Researcher: How does a binder grip a surface where acidic side chains, which are costly to pull out of water, sit among histidines, tyrosines, a proline and a lysine? That is the problem at this site on 6-carboxy-5,6,7,8-tetrahydropterin synthase from Eubacteriales.

The target is: MKYHRLKYRLCMQHSFDGKIEHKHQHLIEIEIVARQMEEDFLEFASMNSILEEVFGPYQYKYLNEYPEFEGDTSIEHLGEVFYGKVKHALEEQHWKFARFEISETPLRIYAIVEETF

The starting nanobody is: EVQLVESGGGLVQPGGSLRLSCAASGFDFKVWLMYWVRQAPGKGLEWVATIGATKGKTYYVDSVKGRFTISRDNAKKSLYLQMNSLRAEDTAVYYCARTLGYPGDLRALVGRIDYRGQGTLVTVSS

Modelled complex:
Amino acid sequence: MKYHRLKYRLCMQHSFDGKIEHKHQHLIEIEIVARQMEEDFLEFASMNSILEEVFGPYQYKYLNEYPEFEGDTSIEHLGEVFYGKVKHALEEQHWKFARFEISETPLRIYAIVEETF
Amino acid sequence: EVQLVESGGGLVQPGGSLRLSCAASGFDFKVWLMYWVRQAPGKGLEWVATIGATKGKTYYVDSVKGRFTISRDNAKKSLYLQMNSLRAEDTAVYYCARTLGYPGDLRALVGRIDYRGQGTLVTVSS
């Protein structure tokens, strides 16, 4: 069983109180683990390109303005929202989603684990 | 297979009320943003209301604020739209739709429909 592990760095802006004059920038580290299904590789989008399509629209954006975060830009809630988007996008391209991690600091990681092999 | 089935439409007089329902199946309903869009005769789709997946935060187009209430029941995999003080301009086919969310203006959600049902007709007429 061979798994691909990719890290993605998202630079985003938010404010804890929802006031734009209090916005500040964070570097978010995201890690995704997935495996390809045993199919013709020519039909698969690369994991890199999928992650760019999911996360790229948020680069350097003020996330409090985006309704999908429902006014809560805590790392745990961002993780819940991004997990749903990434899982759907990967599985649409015949990747089997296994693990999602998100963190603001190297010492605290929020993880969602789905696949037991 | 993903299914969204709308019901509750009908003919009603101005000032009247209707409650629309949408039964969802074939997907993990609780992780999807759900919304109502409508299409008046001869017009394009218009976003009406959105309800968030995790916290249930609601958003409305200005023309329906204070009159319509969107709600969801994740245990029943159901979405609702309570419509009060109906006006002739509310006449449309109403569709239940899903999305995982996407950056930008809530009105842009009509261009980001991942799946939608067949619709239910609401006619507001004297």

Modeller: Every structure and binding change here is computed, not measured. Numbering runs sequentially along each chain, without an antibody scheme. Initially, the binder's CDR2 meets the target loop carrying E70 and D72, while CDR1 and CDR3 lie against helical residues including E68 and H88.

Researcher: Would you keep or drop a binder with G52Y and K55A?

Modeller: Drop it; predicted binding suffers badly. In CDR2, G52 grazes target E70, while K55 lies against E70 and H77 and forms a salt bridge with D72. The variant has no reliable pose, so crowding by tyrosine and loss of charge are both possible causes.

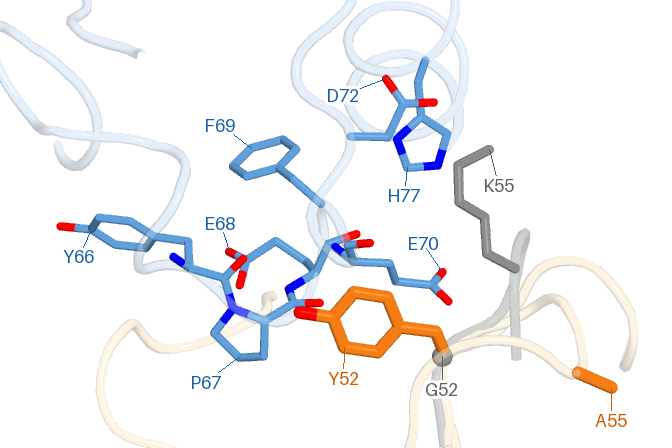
G52Y and K55A laid onto the earlier pose near target E70, D72 and H77, with old side chains gray, new ones orange and target residues blue. Only one of the repeated predictions is pictured each time, with dashes for its possible hydrogen bonds; only those that persist from model to model count as bonds in the text.

Researcher: Does A53W with K55R weaken or strengthen the grip?

Modeller: Neither; the modelled grip is essentially unchanged. Both positions keep their backbone hydrogen bonds to target E70. W53 adds packing against E68 and V81, and R55 pairs with E80 as well as D72, yet these extra contacts bring no net benefit.

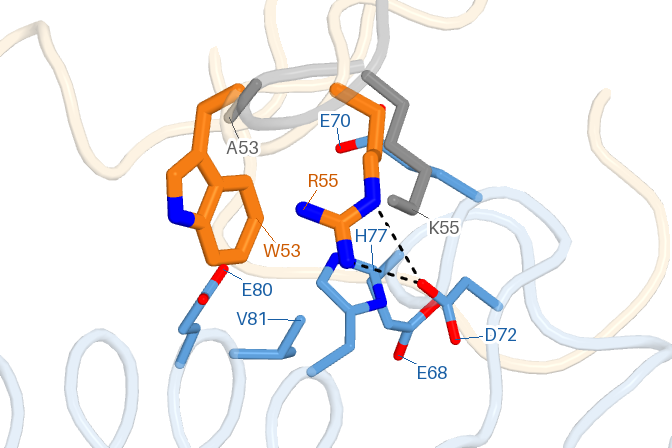
A53W and K55R among target E68, E70, D72, E80 and V81.

Researcher: Is the W32L variant a stronger binder, a weaker one, or no different?

Modeller: No different, by prediction. Leucine rests on target H88 as tryptophan does, so this CDR1 contact seems not to require a large ring. Binder R98 gains a hydrogen bond to H88, while binder L100 loses its packing on K85.

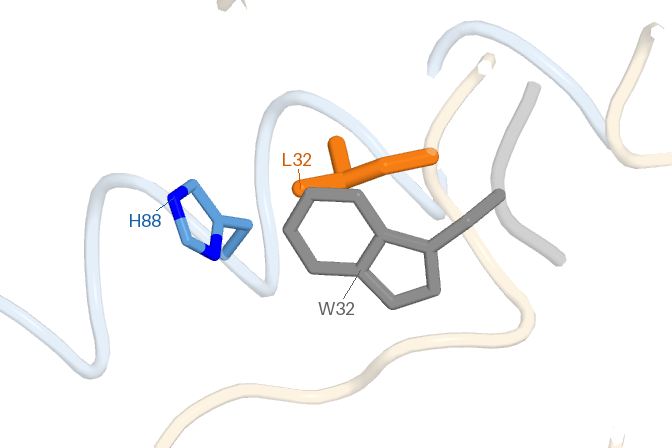
W32L beside target H88.

Researcher: If we make G52Y and T54Q, do we lose affinity?

Modeller: Yes, predicted affinity falls sharply. Binder T54 hydrogen-bonds to target E70 and H77, with G52 close to E70. The variant cannot be placed with confidence; larger side chains may stop CDR2 fitting around that glutamate.

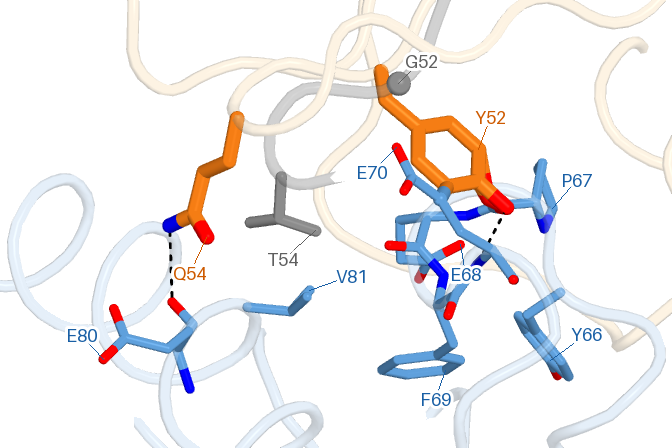
G52Y and T54Q near target E68, E70, E80 and V81.

Researcher: Keep or drop G101N with D114E?

Modeller: Either way; computed binding doesn't shift. Both CDR3 positions are peripheral. G101 brushes target E68 and K85, N101 only K85, and E114 gives up the faint contact of D114 with H88. Binder P103 also leaves target Y66. The starting sequence remains the working design.

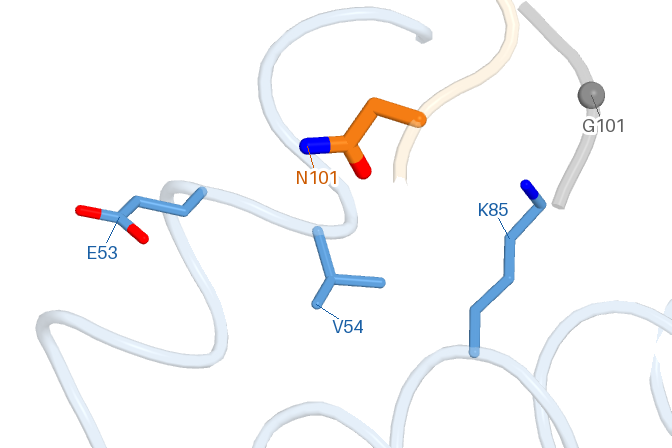
G101N near target E53, V54 and K85, with the old binder laid onto the new pose.

Researcher: What do K55E and G104S do to the grip?

Modeller: They greatly weaken it in the prediction, leaving no dependable pose. Glutamate puts a negative charge where K55 pairs with target D72, so repulsion is plausible. But binder G104, which skims target Y66 and P67, changes too and may contribute.

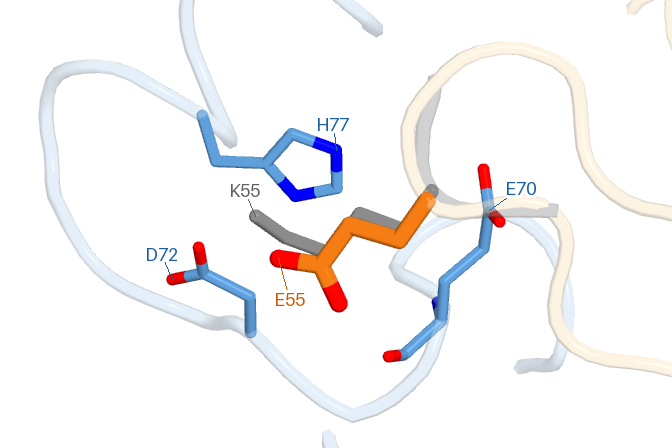
K55E laid onto the earlier pose beside target E70, D72 and H77.

Researcher: How would you class Y59R with G104R: stronger, weaker or unchanged?

Modeller: A much weaker predicted binder, with no settled placement. Binder Y59 lies on target P67 and hydrogen-bonds to its backbone, which arginine may not reproduce. The long arginine replacing G104 in CDR3 cannot be judged separately.

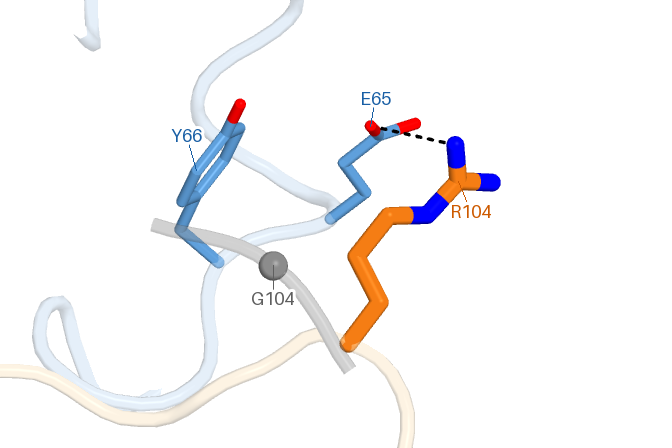
G104R beside target E65 and Y66.

Researcher: Do L100W and D114H cost affinity?

Modeller: Yes, expected affinity drops steeply. Binder L100 fits against target G84, K85 and H88, while D114 only just reaches H88. Tryptophan may be too bulky for that helix surface, though two substitutions and an uncertain pose leave the cause open.

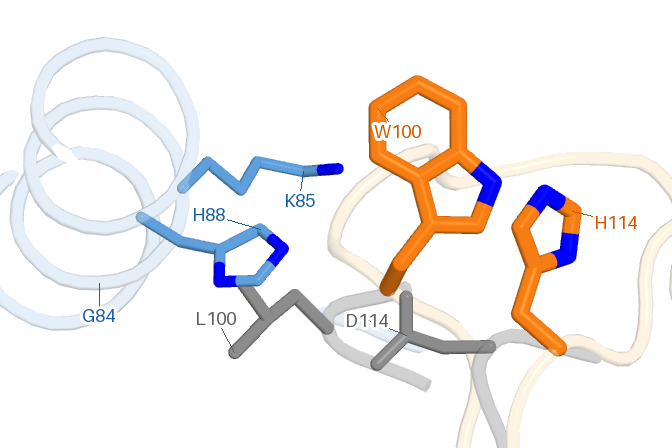
L100W and D114H laid onto the earlier pose near target G84, K85 and H88.

Researcher: Would you keep K55M on its own?

Modeller: Drop it; modelled binding suffers and the pose becomes uncertain. Methionine offers a long, flexible chain like lysine's, but cannot form the salt bridge to target D72. Since the arginine variant holds up, this single substitution suggests that positive charge matters here.

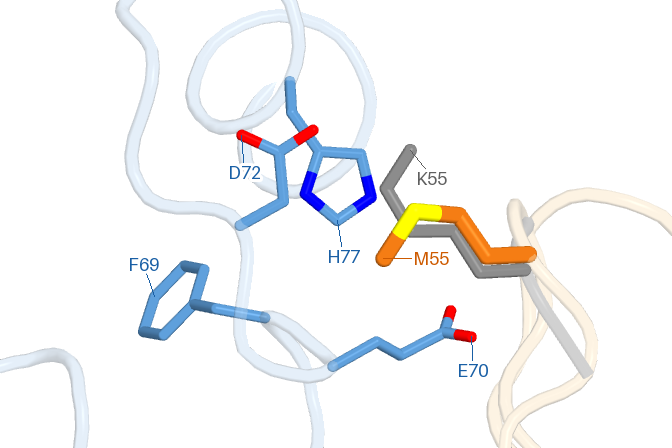
K55M near target F69, E70, D72 and H77.

Researcher: Does L33N tighten or loosen the hold?

Modeller: It loosens the predicted hold greatly, and no clear pose emerges. In CDR1, L33 rests against target E68. Glutamate has a nonpolar stem beneath its charged tip, and leucine probably covers that better than polar asparagine can.

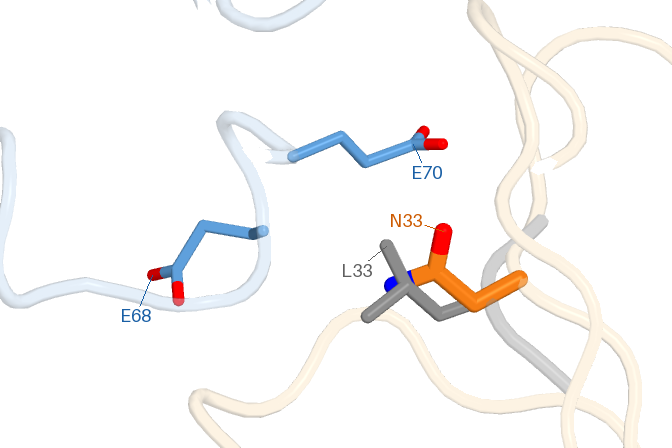
L33N beside target E68 and E70.

Researcher: Where does K55T with L106I fall: stronger, weaker or no change?

Modeller: Far weaker, as computed, with no trustworthy placement. Threonine lacks the reach and charge that K55 offers target D72, consistent with the methionine result. Isoleucine's different branching might also disturb the contact of binder L106 with target P67.

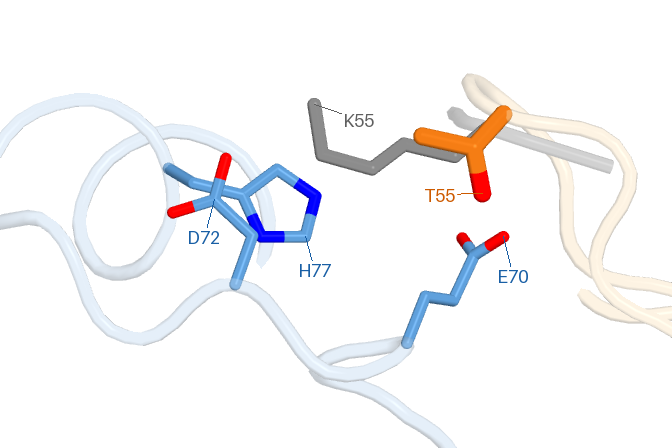
K55T laid onto the earlier pose near target E70, D72 and H77.

Researcher: If we make L100Y and P103A, does affinity fall?

Modeller: No, predicted affinity is kept. Y100 stays on target H88 but lacks leucine's packing on G84 and K85. A103 has no steady contact, whereas P103 meets target P57, Y58 and Y66. Those proline contacts look dispensable, unless tyrosine compensates.

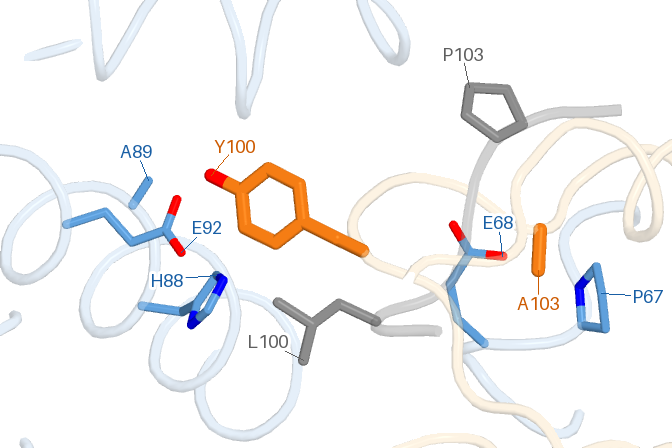
L100Y and P103A near target P67, E68 and H88, with the old binder laid onto the new pose.

Researcher: Would you keep or drop W32H with G52H?

Modeller: Drop it; binding is predicted to suffer severely, and the pose is unresolved. Beforehand, W32 lies on target H88 and G52 grazes E70. Every variant enlarging position 52 fares badly, suggesting little room there, although each carries a second substitution.

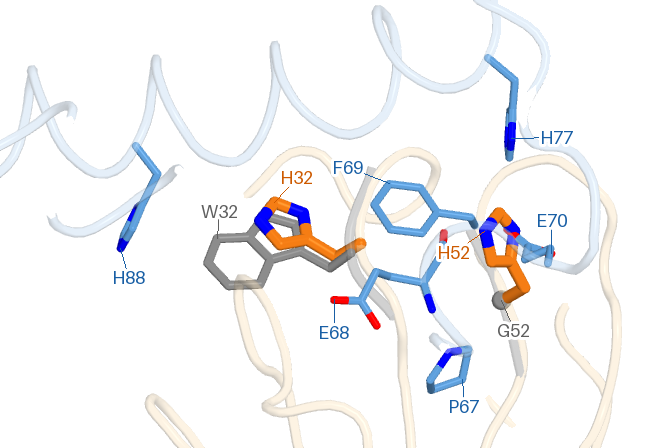
W32H and G52H laid onto the earlier pose near target E70, H77 and H88.

Researcher: Do L33R and P103D strengthen or weaken the grip?

Modeller: They weaken the modelled grip greatly, with no credible pose remaining. Both put charge into nonpolar contacts: L33 against target E68, and P103 against P57, Y58 and Y66. Arginine near glutamate might seem attractive, but together with L33N this suggests that leucine's packing matters.

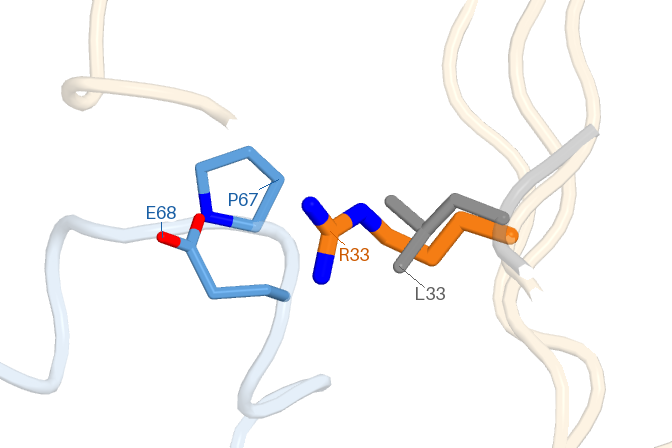
L33R laid onto the earlier pose beside target P67 and E68.

Researcher: Sort L100F with G104K: stronger, weaker or no change?

Modeller: A stronger predicted binder, which becomes the working design. F100 retains leucine's contact with target H88 and makes a backbone hydrogen bond to K85. Where glycine hardly reaches the target, K104 lies along E65 and Y66 and forms a salt bridge with E65. Binder Y102 gains packing on E68, while P103 loses it on Y66. Either substitution could supply the gain.

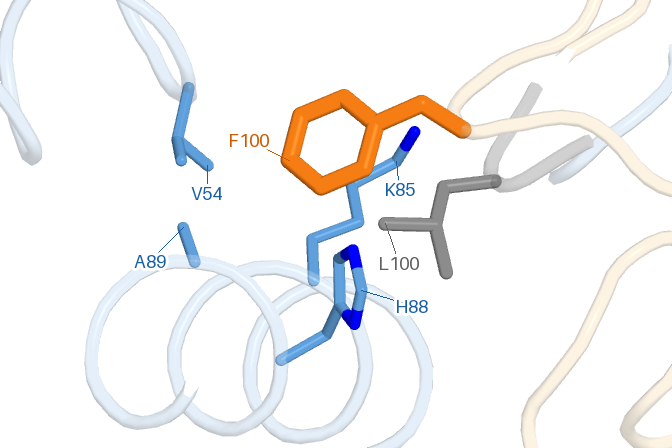
L100F near target V54, K85, H88 and A89, with the old binder laid onto the new pose.

Researcher: From there, do we lose affinity with F100D and Y102L?

Modeller: Yes, computed affinity falls, so neither is retained. L102 preserves tyrosine's contacts with target P67 and E68. D100 keeps the backbone bond to K85 but loses the packing on H88, making removal of the phenylalanine ring the likelier cause.

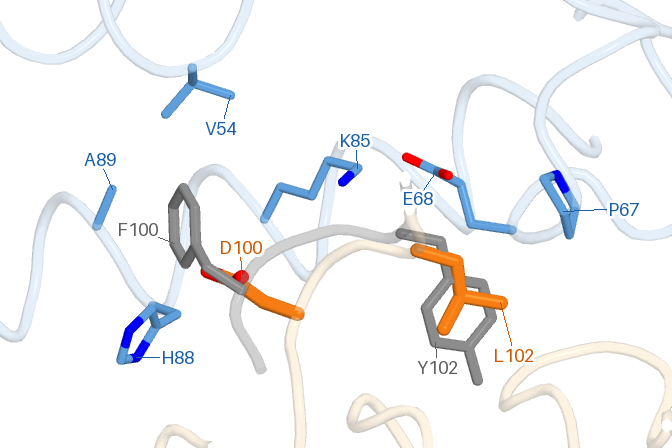
F100D and Y102L near target P67, E68, K85 and H88.

Researcher: Keep or drop K57T with Y102N?

Modeller: Keep it; predicted binding improves, and both join the working design. T57 preserves lysine's packing and backbone bond to target E70 and adds another hydrogen bond to it, a natural role for a hydroxyl beside a carboxylate. N102 still touches E68 but loses the backbone bond there and the packing on P67. The contacts point toward threonine, though no variant isolates it.

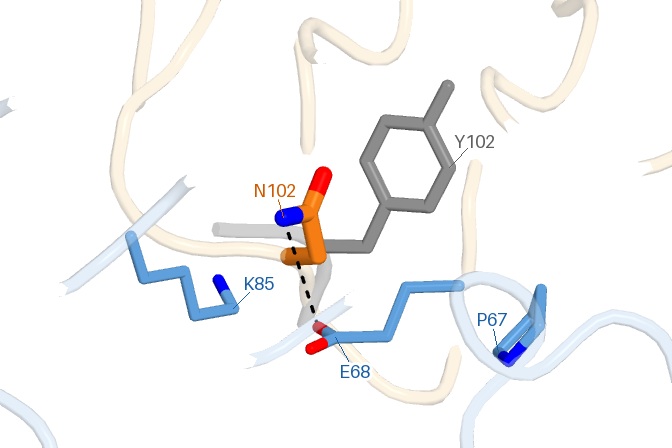
Y102N near target P67, E68 and K85.

Researcher: Does P103T weaken or strengthen the grip?

Modeller: It strengthens the predicted grip greatly and is carried forward. Proline by now only skims target P67, and threonine merely brushes Y66, P67 and E68, so direct contact explains little. However, neighbouring binder N102 gains hydrogen bonds to target Y58 and K85. Removing proline's backbone constraint may let CDR3 position that asparagine better.

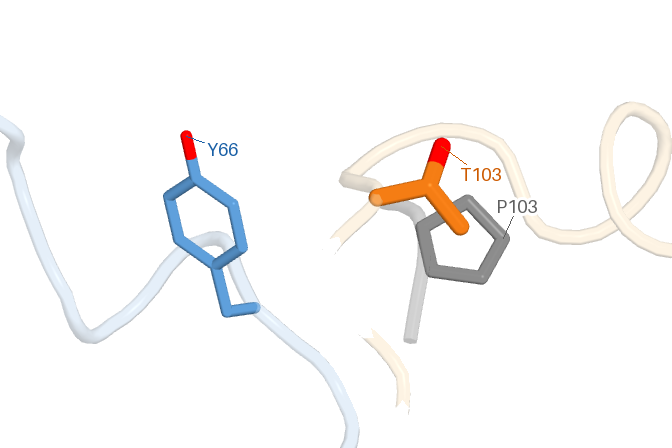
P103T beside target Y66.

Researcher: Which design comes out best overall?

Modeller: The one combining K57T, L100F, Y102N, P103T and G104K. It is predicted to bind far better than the start, with a confidently modelled interface.

Its sequence is: EVQLVESGGGLVQPGGSLRLSCAASGFDFKVWLMYWVRQAPGKGLEWVATIGATKGTTYYVDSVKGRFTISRDNAKKSLYLQMNSLRAEDTAVYYCARTFGNTKDLRALVGRIDYRGQGTLVTVSS

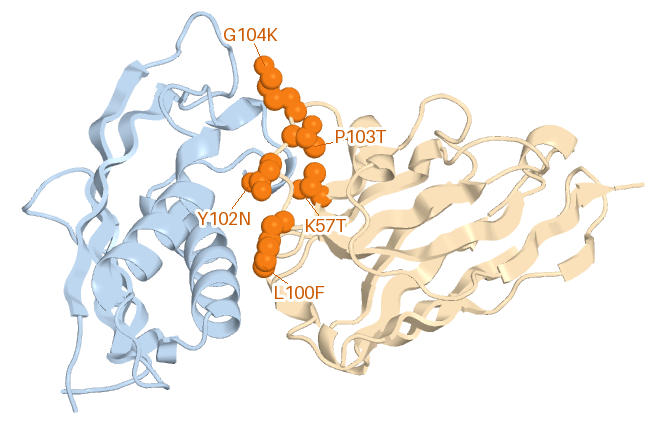
The whole final complex, with the target pale blue, the binder pale orange and side chains that differ from the start as orange spheres.

Researcher: What does this target want from a binder?

Modeller: The predictions favor a CDR2 that surrounds target E70 with backbone hydrogen bonds from positions 53 to 57, supported by threonines at 54 and 57. They favor glycine at 52 and a long, positive side chain at 55 for target D72. Nearby, binder L33 covers target E68, while Y59 and L106 cover P67.

In CDR3, they favor phenylalanine at 100 against target G84, K85 and H88, with tryptophan or leucine from CDR1 position 32 also on H88. Asparagine at 102, with threonine at 103, supplies hydrogen bonds to target Y58 and K85, and lysine at 104 pairs with E65.

They disfavor removing the positive charge at 55 or making 33 polar. On the less certain evidence of paired substitutions, they also argue against bulk at 52, arginine at 59, and aspartate or tryptophan at 100.